# Substitutions in a minibinder for a bacterial TIGR02391 family protein

The target is a TIGR02391 family protein from Bacteria: MGYFLDERCGVHHLVDQEFEHNRQSTLKCLENSRYGGVRSAFENAYSHFDSQPQDTKVAVRSIFEALEILTKLMAKTDKLNKSAVENMLEPLALRQCGTDETARRAVHKMFLGFAEWVDAIHFYRHGQGQSEPVAPSIDFAVYALSSGTGFLRWLLTIDSNELNAGS

The starting binder is: GDSSSKEKIRKMFDGFDFALFFQIGFYIDFGISDERKKDLLELLDDLKKIASPEQQKKIDEYKKIIKKIN

In silico complex, binder last:
């Protein structure tokens, strides 16, 4: 039933359409010279996802690297982790909400979702124990790249707002 | 003020919207806990209060999809 989206064909079609739009829209946001390193890691992620043979391991690591480079531009941190998200990135967004409690609640919950994504990707970066690493599945890589790209655009908006405020 | 803050949040929505869209796809494939489903629906209700009319339409569509997961 197409209305319930319980058929994988209907869901995959929607994902494919938004995947390319998400990618192209984000590249446009990365044109500023400030984001050169972010753009390089971002392009590397999609290049390895599109390569033959496909390299989901490097693709997932590279989208995380793009977010990590951007986080370092936005905040005083040497890595991207749950603590940096909660203690360094979220406050920047909350400052932009002012005293609007509805906006502050929404932003907090948005950052909870981002922190979960960071933890999921961190597991693949730092191993699955002491055994040999396993390449992410294609489905996980699609999730990681697509959601990560969305978070990247979101953080770019926060960064742009901070820069325009002129502090 | 308030109008400037709301416009900043509306601009954030574009990136968050894409992130959420792909998260929903992940939840369709792998399921979602009752707690996370409640949190997402509450988030979307809060975002709808700030959103433009076009964004509100997307939020309503996402709520319909999330309610049917599991």
């Amino acid at each position: 039933m197409g209305y319930f989206l319980d058929e994988r064909c209907g869901v995959h079609h929607l994902v494919d359409q938004e995947f390319e739009h998400n990618r192209q829209s984000t590249l446009k946001c990365l044109e500023n010279s400030r984001y050169g390193g972010v753009r390089s890691a971002f392009e590397n992620a999609y290049s390895h996802f599109d390569s033959q043979p496909q390299d989901t391991k490097v693709a997932v690591r590279s989208i995380f690297e793009a977010l990590e480079i951007l986080t370092k531009l936005m905040a005083k941190t040497d890595k991207l982790n749950k603590s940096a998200v909660e203690n360094m990135l979220e406050p920047l967004a909350l400052r932009q909400c002012g005293t609007d409690e509805t906006a502050r609640r929404a932003v907090h919950k948005m950052f909870l979702g981002f922190a979960e994504w960071v933890d999921a990707i961190h597991f693949y970066r730092h191993g699955q124990g002491q055994s040999e690493p396993v390449a992410p599945s294609i489905d996980f890589a699609v999730y990681a790249l697509s959601s990560g790209t969305g978070f990247l655009r979101w953080l770019l908006t926060i960064d742009s707002n901070e820069l325009n405020a002129g502090s | 003020g308030d109008s400037s803050s709301k416009e900043k949040i509306r601009k954030m929505f574009d990136g968050f919207d894409f992130a959420l869209f792909f998260q929903i796809g992940f939840y369709i494939d792998f399921g979602i806990s009752d707690e996370r489903k409640k949190d997402l629906l509450e988030l979307l209700d809060d975002l709808k209060k700030i959103a433009s009319p076009e964004q509100q339409k997307k939020i309503d569509e996402y709520k319909k999809i999330i309610k049917k997961i599991n």

All complexes here are modelled, and the binding outcomes drawn from them are predictions, not measurements.

## 1. F21→K

What would you expect from F21→K in the binder's first helix? Expect weaker predicted binding than the starting design. The phenylalanine lies against target L14 and E18, whereas lysine forms a salt bridge with E18 and leaves L14. The charge pair apparently cannot replace the ring's packing, so F21 stays.

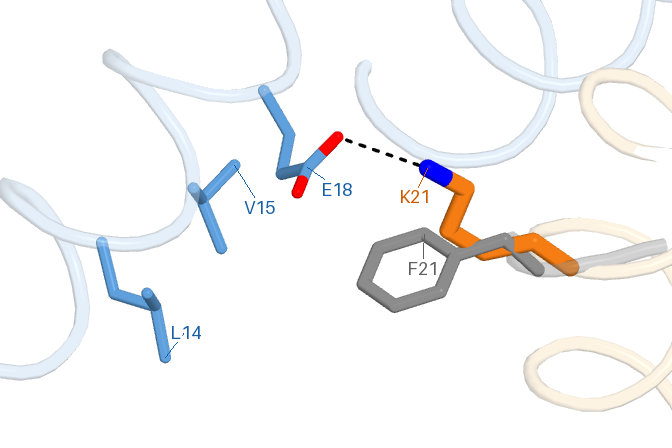
F21→K near target L14, V15 and E18, with the old side chain gray, the new one orange and target residues blue. In every panel, a dashed line is a polar contact in that particular model; the text counts only contacts that most of the models share.

## 2. R36→N

How does binding shift, if at all, with R36→N in the second helix? The prediction shifts downward, and we keep R36. Arginine only grazes target G113 and E116, but asparagine makes no lasting contact, and binder A19 loses its backbone hydrogen bond to target S147. A long, positive side chain may help near the acidic E116.

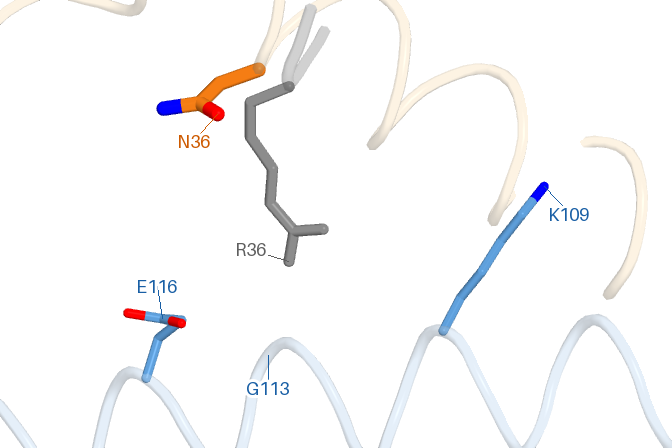
R36→N beside target K109, G113 and E116.

## 3. K8→H

What do you predict for K8→H in the first helix? Much weaker engagement is computed, so lysine remains. Histidine preserves lysine's packing against target Q96 and N161 and even adds hydrogen bonds to them, while binder A19 loses its packing on target S147. These contacts do not explain so large a drop.

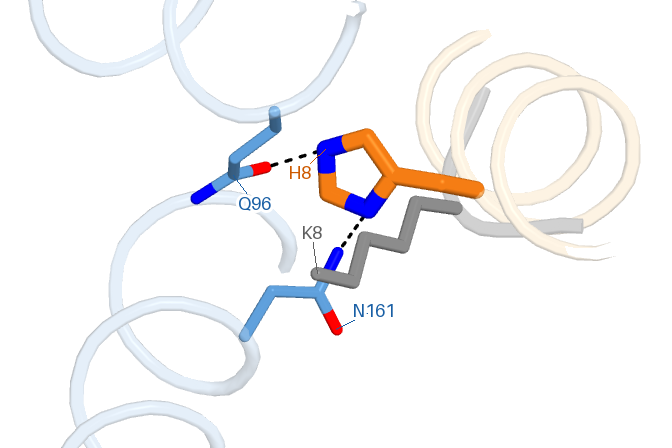
K8→H beside target Q96 and N161.

## 4. K11→N, A19→L and D46→E

Consider K11→N and A19→L in the first helix, with D46→E in the second. Do they raise, lower or preserve binding? They lower it sharply in the prediction, leaving no reliable pose, and all are dropped. Beforehand, binder K11 brushes target T157, A19 nestles against target S147, G150 and F151, and D46 pairs with target R105. Leucine may crowd alanine's site, but this design cannot separate the causes.

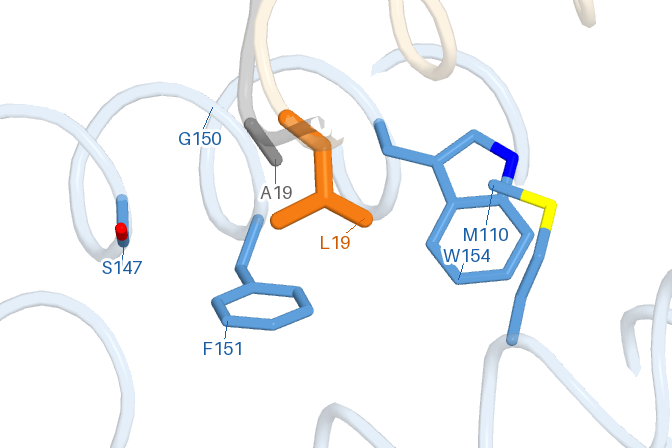
A19→L among target M110, S147, G150, F151 and W154.

## 5. D39→L

What should we expect from D39→L in the second helix? Expect stronger predicted binding, making this the best design so far. Either residue makes only glancing contact with target K109, but that lysine's salt bridge moves from binder E42 to D46, which also gains packing on target A106. Removing a nearby negative charge may let K109 settle with a better partner.

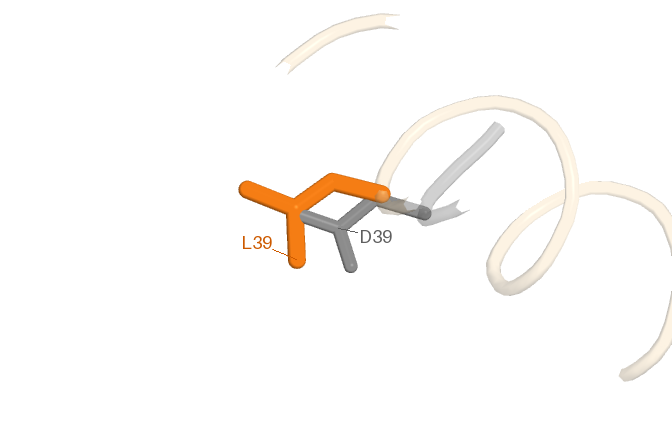
D39→L, with no target residue close enough to be drawn.

## 6. I9→L, F30→A and L43→Y

Which way does binding move with I9→L and F30→A in the first helix, plus L43→Y in the second? Far downward, by prediction, with no dependable pose, so none is kept. Originally, binder I9 touches target C97 and A103, F30 touches target D139, and L43 rests on target A106, K109 and M110. Tyrosine could be too bulky there, though any of these substitutions might be responsible.

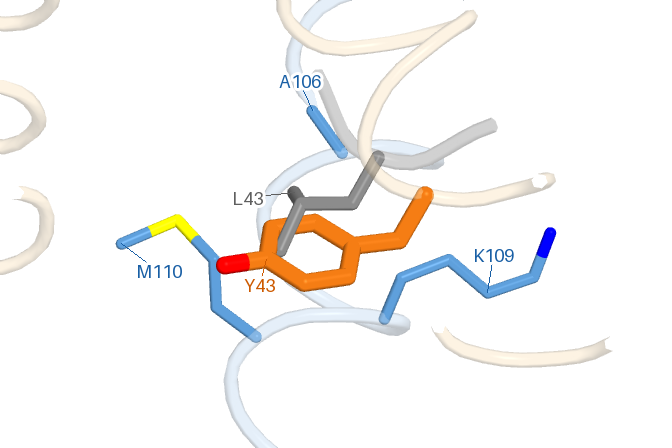
L43→Y beside target A106, K109 and M110.

## 7. A19→V, D46→H and K49→I

Can you predict the effect of A19→V in the first helix, with D46→H and K49→I in the second? Modelled engagement is much weaker, and we discard the set. Valine loses alanine's contact with target S147, and histidine gives up aspartate's salt bridges to target R105 and K109. Isoleucine keeps lysine's contact with target T102 and removes a positive charge near R105. That relief may be outweighed by the losses, but no effect is isolated.

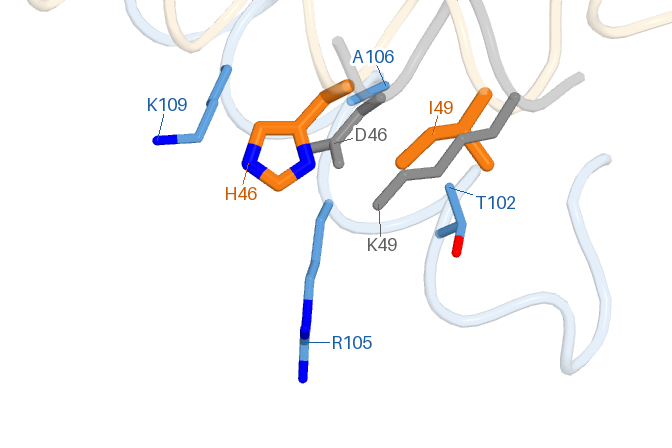
D46→H and K49→I near target T102, R105, A106 and K109.

## 8. F16→Y

Take F16→Y in the first helix. Does binding rise, fall or hold? It is predicted to rise, and this becomes the best design so far. The ring still packs against target M110, F151 and W154, and tyrosine adds a hydrogen bond to the M110 backbone. The gain plausibly comes from adding a polar anchor without sacrificing hydrophobic contact.

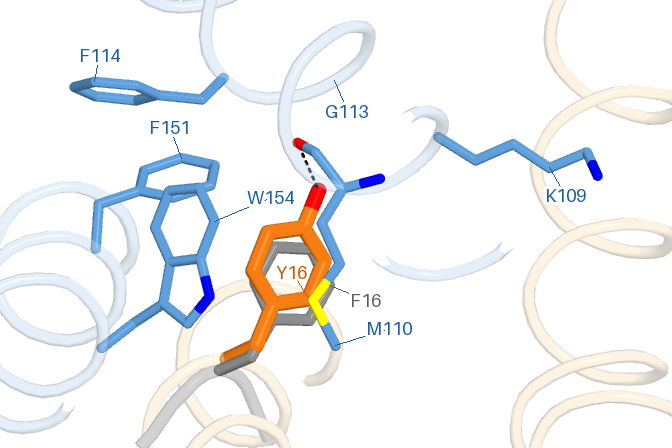
F16→Y among target M110, G113, F114, F151 and W154.

## 9. D46→E

What would you expect from D46→E alone, in the second helix? Expect far weaker computed binding, so aspartate stays. Glutamate retains the salt bridge to target R105, but target K109 returns to binder E42, and binder S5 and K8 lose contacts with target Q96. The charge is identical, which suggests that the extra carbon misplaces it.

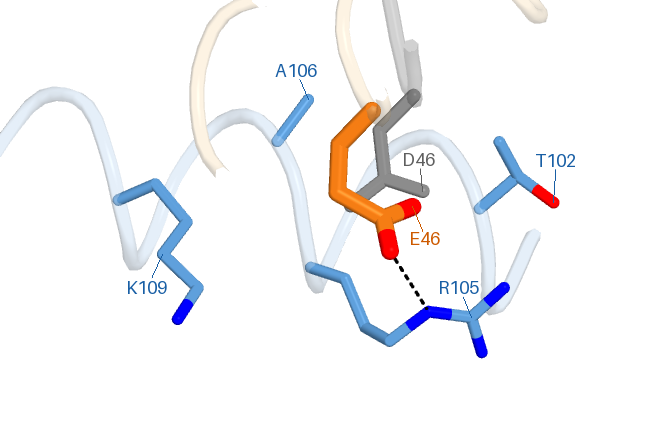
D46→E near target T102, R105, A106 and K109.

## 10. F18→Y

Does binding shift with F18→Y in the first helix? The prediction hardly moves, and we retain F18. Phenylalanine touches target N22, S146 and G150, while tyrosine keeps only N22. Unlike at binder position 16, the hydroxyl finds no hydrogen-bonding partner on the target, which may be why it brings no benefit.

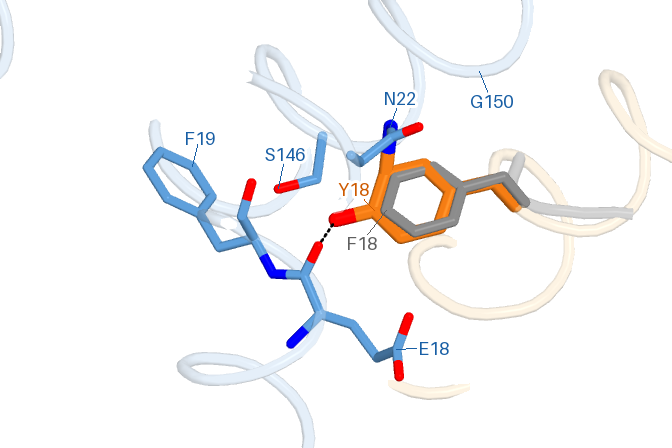
F18→Y near target N22, S146 and G150.

## 11. E42→D

What follows for engagement from E42→D in the second helix? Little change is predicted, and E42 remains. Both acids lie against target K109 without a salt bridge. With binder D46 supplying that pairing, length seems less important here.

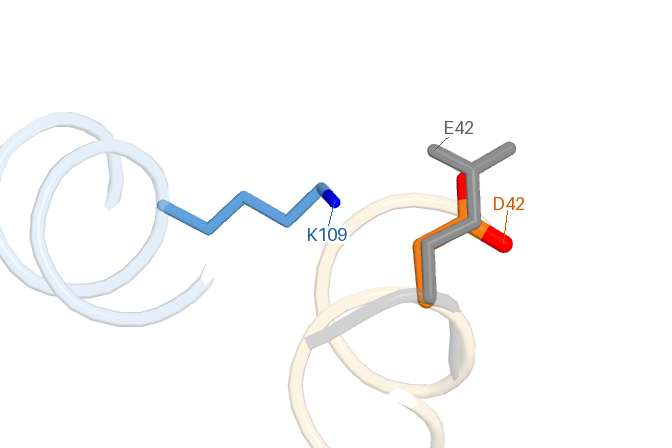
E42→D beside target K109.

## 12. K8→A

Consider K8→A in the first helix. Is binding raised, lowered or preserved? It is roughly preserved in the model, and we stay with lysine. Alanine scarcely reaches target Q96 and N161, where lysine packs. That packing therefore looks dispensable, and histidine's earlier penalty may reflect something histidine introduces.

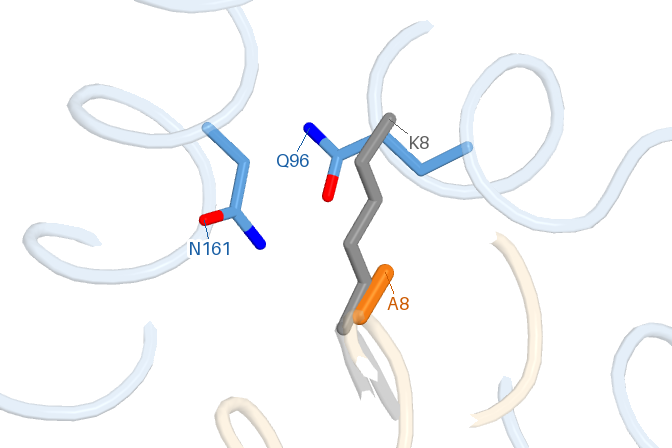
K8→A beside target Q96 and N161.

## 13. S5→A, F22→A and I50→L

What would you expect from S5→A and F22→A in the first helix, with I50→L in the second? Expect stronger predicted binding, and all carry forward into the best design so far. Binder A5 trades serine's hydrogen bond to the target Q96 backbone for packing on target C97 and D100. A22 still touches target S146 and S147, and L50 still touches target T102 and A103. Binder D46 also gains contact with T102. A closer fit or better helix formation could contribute, but no single substitution can take the credit.

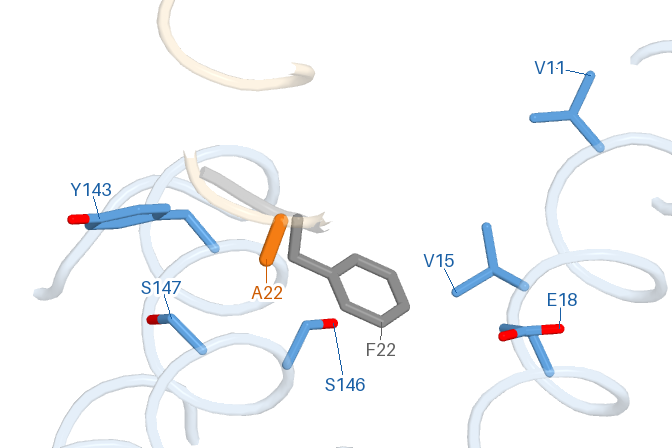
F22→A near target V15, E18, Y143, S146 and S147.

## 14. F30→L

How does binding respond to F30→L in the first helix? The prediction falls steeply, so F30 stays. Phenylalanine only skims target D139, yet with leucine the binder changes pose and the new side chain skims target E116 instead. Binder Y16 loses its hydrogen bond, and A5 leaves target C97 and D100. The ring may support the binder's shape or placement more than its direct contact suggests.

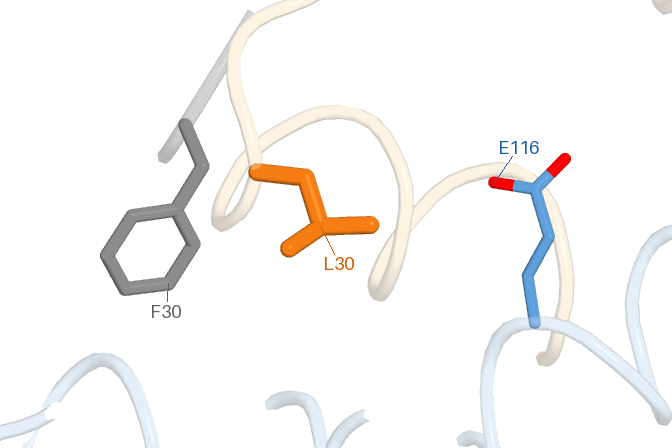
F30→L near target E116, with the old binder laid onto the new pose.

## 15. Y16→L

What do you predict for Y16→L in the first helix? Computed engagement is far weaker, and tyrosine is kept. Leucine still reaches target M110 and W154, but loses F151 and the hydrogen bond to the M110 backbone. Set beside phenylalanine, this suggests that the site rewards both an aromatic ring and its hydroxyl.

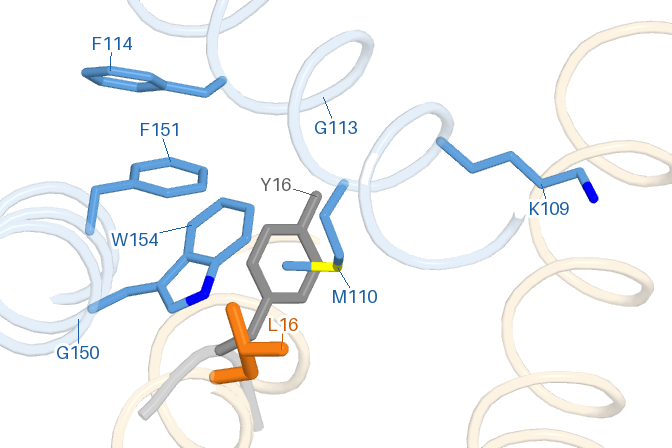
Y16→L among target M110, F114, F151 and W154.

## 16. K11→Q

Take K11→Q in the first helix. Does it strengthen, weaken or preserve binding? Predicted binding is about the same, so K11 remains. Lysine lightly touches target T157, whereas glutamine hydrogen-bonds to target N161. A peripheral bond may gain little over the bonds these groups already make with water.

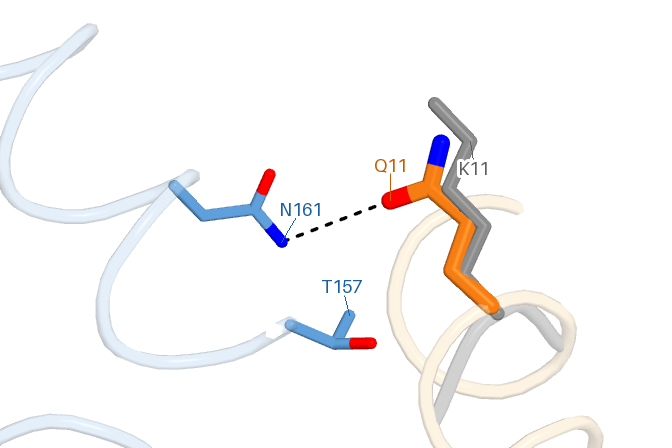
K11→Q beside target T157 and N161.

## 17. L43→Q

What should we expect from L43→Q in the second helix? Expect weaker modelled binding, so we keep leucine. It packs against target A106 and K109, while glutamine holds only K109, and binder L39 and E42 lose their contacts with that lysine. A polar amide probably suits this patch less well than a hydrophobic side chain.

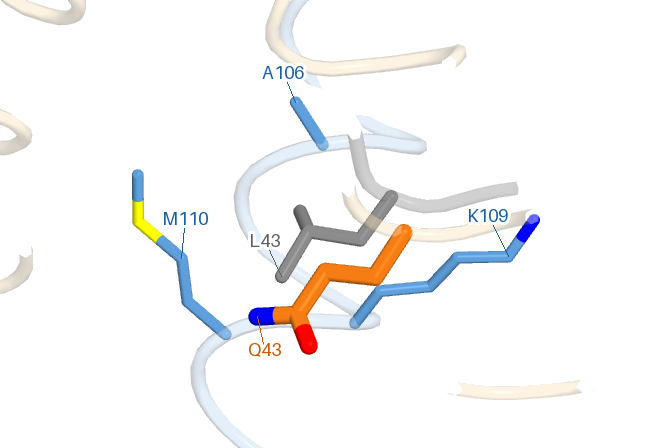
L43→Q beside target A106, K109 and M110.

## 18. M12→L, A19→L and L50→K

How does binding shift with M12→L and A19→L in the first helix, plus L50→K in the second? Sharply downward in the prediction, with no trustworthy pose, and none is adopted. Beforehand, binder M12 lies against target Q96, W154 and I158, A19 against target S147, G150 and F151, and L50 against target T102 and A103. Branching, bulk or added charge could each disturb this packing. Every design that enlarges A19 fares much worse, though always alongside other substitutions.

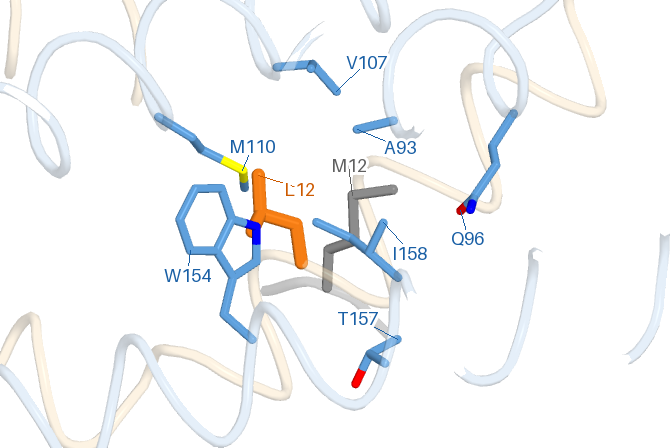
M12→L near target Q96, W154 and I158, with the variant laid onto the earlier design's pose.

## What this target wants from a binder

Design 13 is the best overall, carrying S5→A, F16→Y, F22→A, D39→L and I50→L: GDSSAKEKIRKMFDGYDFALFAQIGFYIDFGISDERKKLLLELLDDLKKLASPEQQKKIDEYKKIIKKIN

It has a confidently modelled interface and is predicted to bind far better than the starting design.

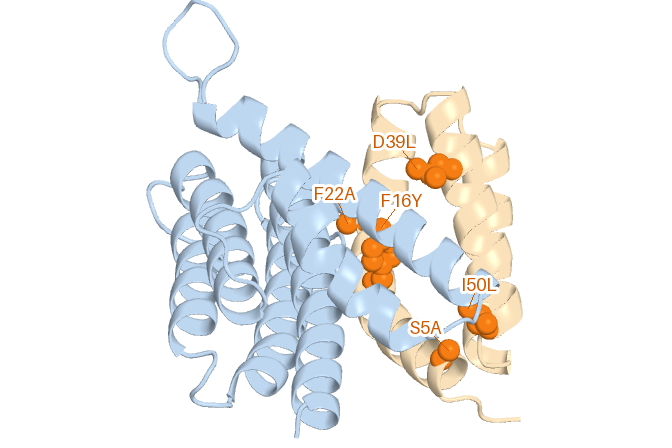
The whole final complex, with the target pale blue, the binder pale orange and side chains that differ from the start as orange spheres.

In the binder's first helix, the predictions favor tyrosine at 16, packing against target M110, F151 and W154 and bonding to the M110 backbone. They also favor phenylalanine at 21 and 30. Binder M12 beside target W154 and a small A19 against target G150 look worth keeping, though neither is varied alone. Alanines at 5 and 22 and leucine at 50 are supported only as a group.

In the second helix, the predictions favor aspartate at 46, bridging target R105 and K109, with leucines at 39 and 43 and arginine at 36 facing target E116. Binder positions 11, 18 and 42 tolerate the substitutions tried singly, and position 8 accepts alanine.

The models argue against histidine at binder position 8, lengthening D46, replacing the rings at 16 or 30 with leucine, and putting lysine at 21 or glutamine at 43. Extra bulk at 19 is also suspect. The new hydrogen bond that accompanies a predicted gain is the one at 16, where it adds to well-placed hydrophobic packing.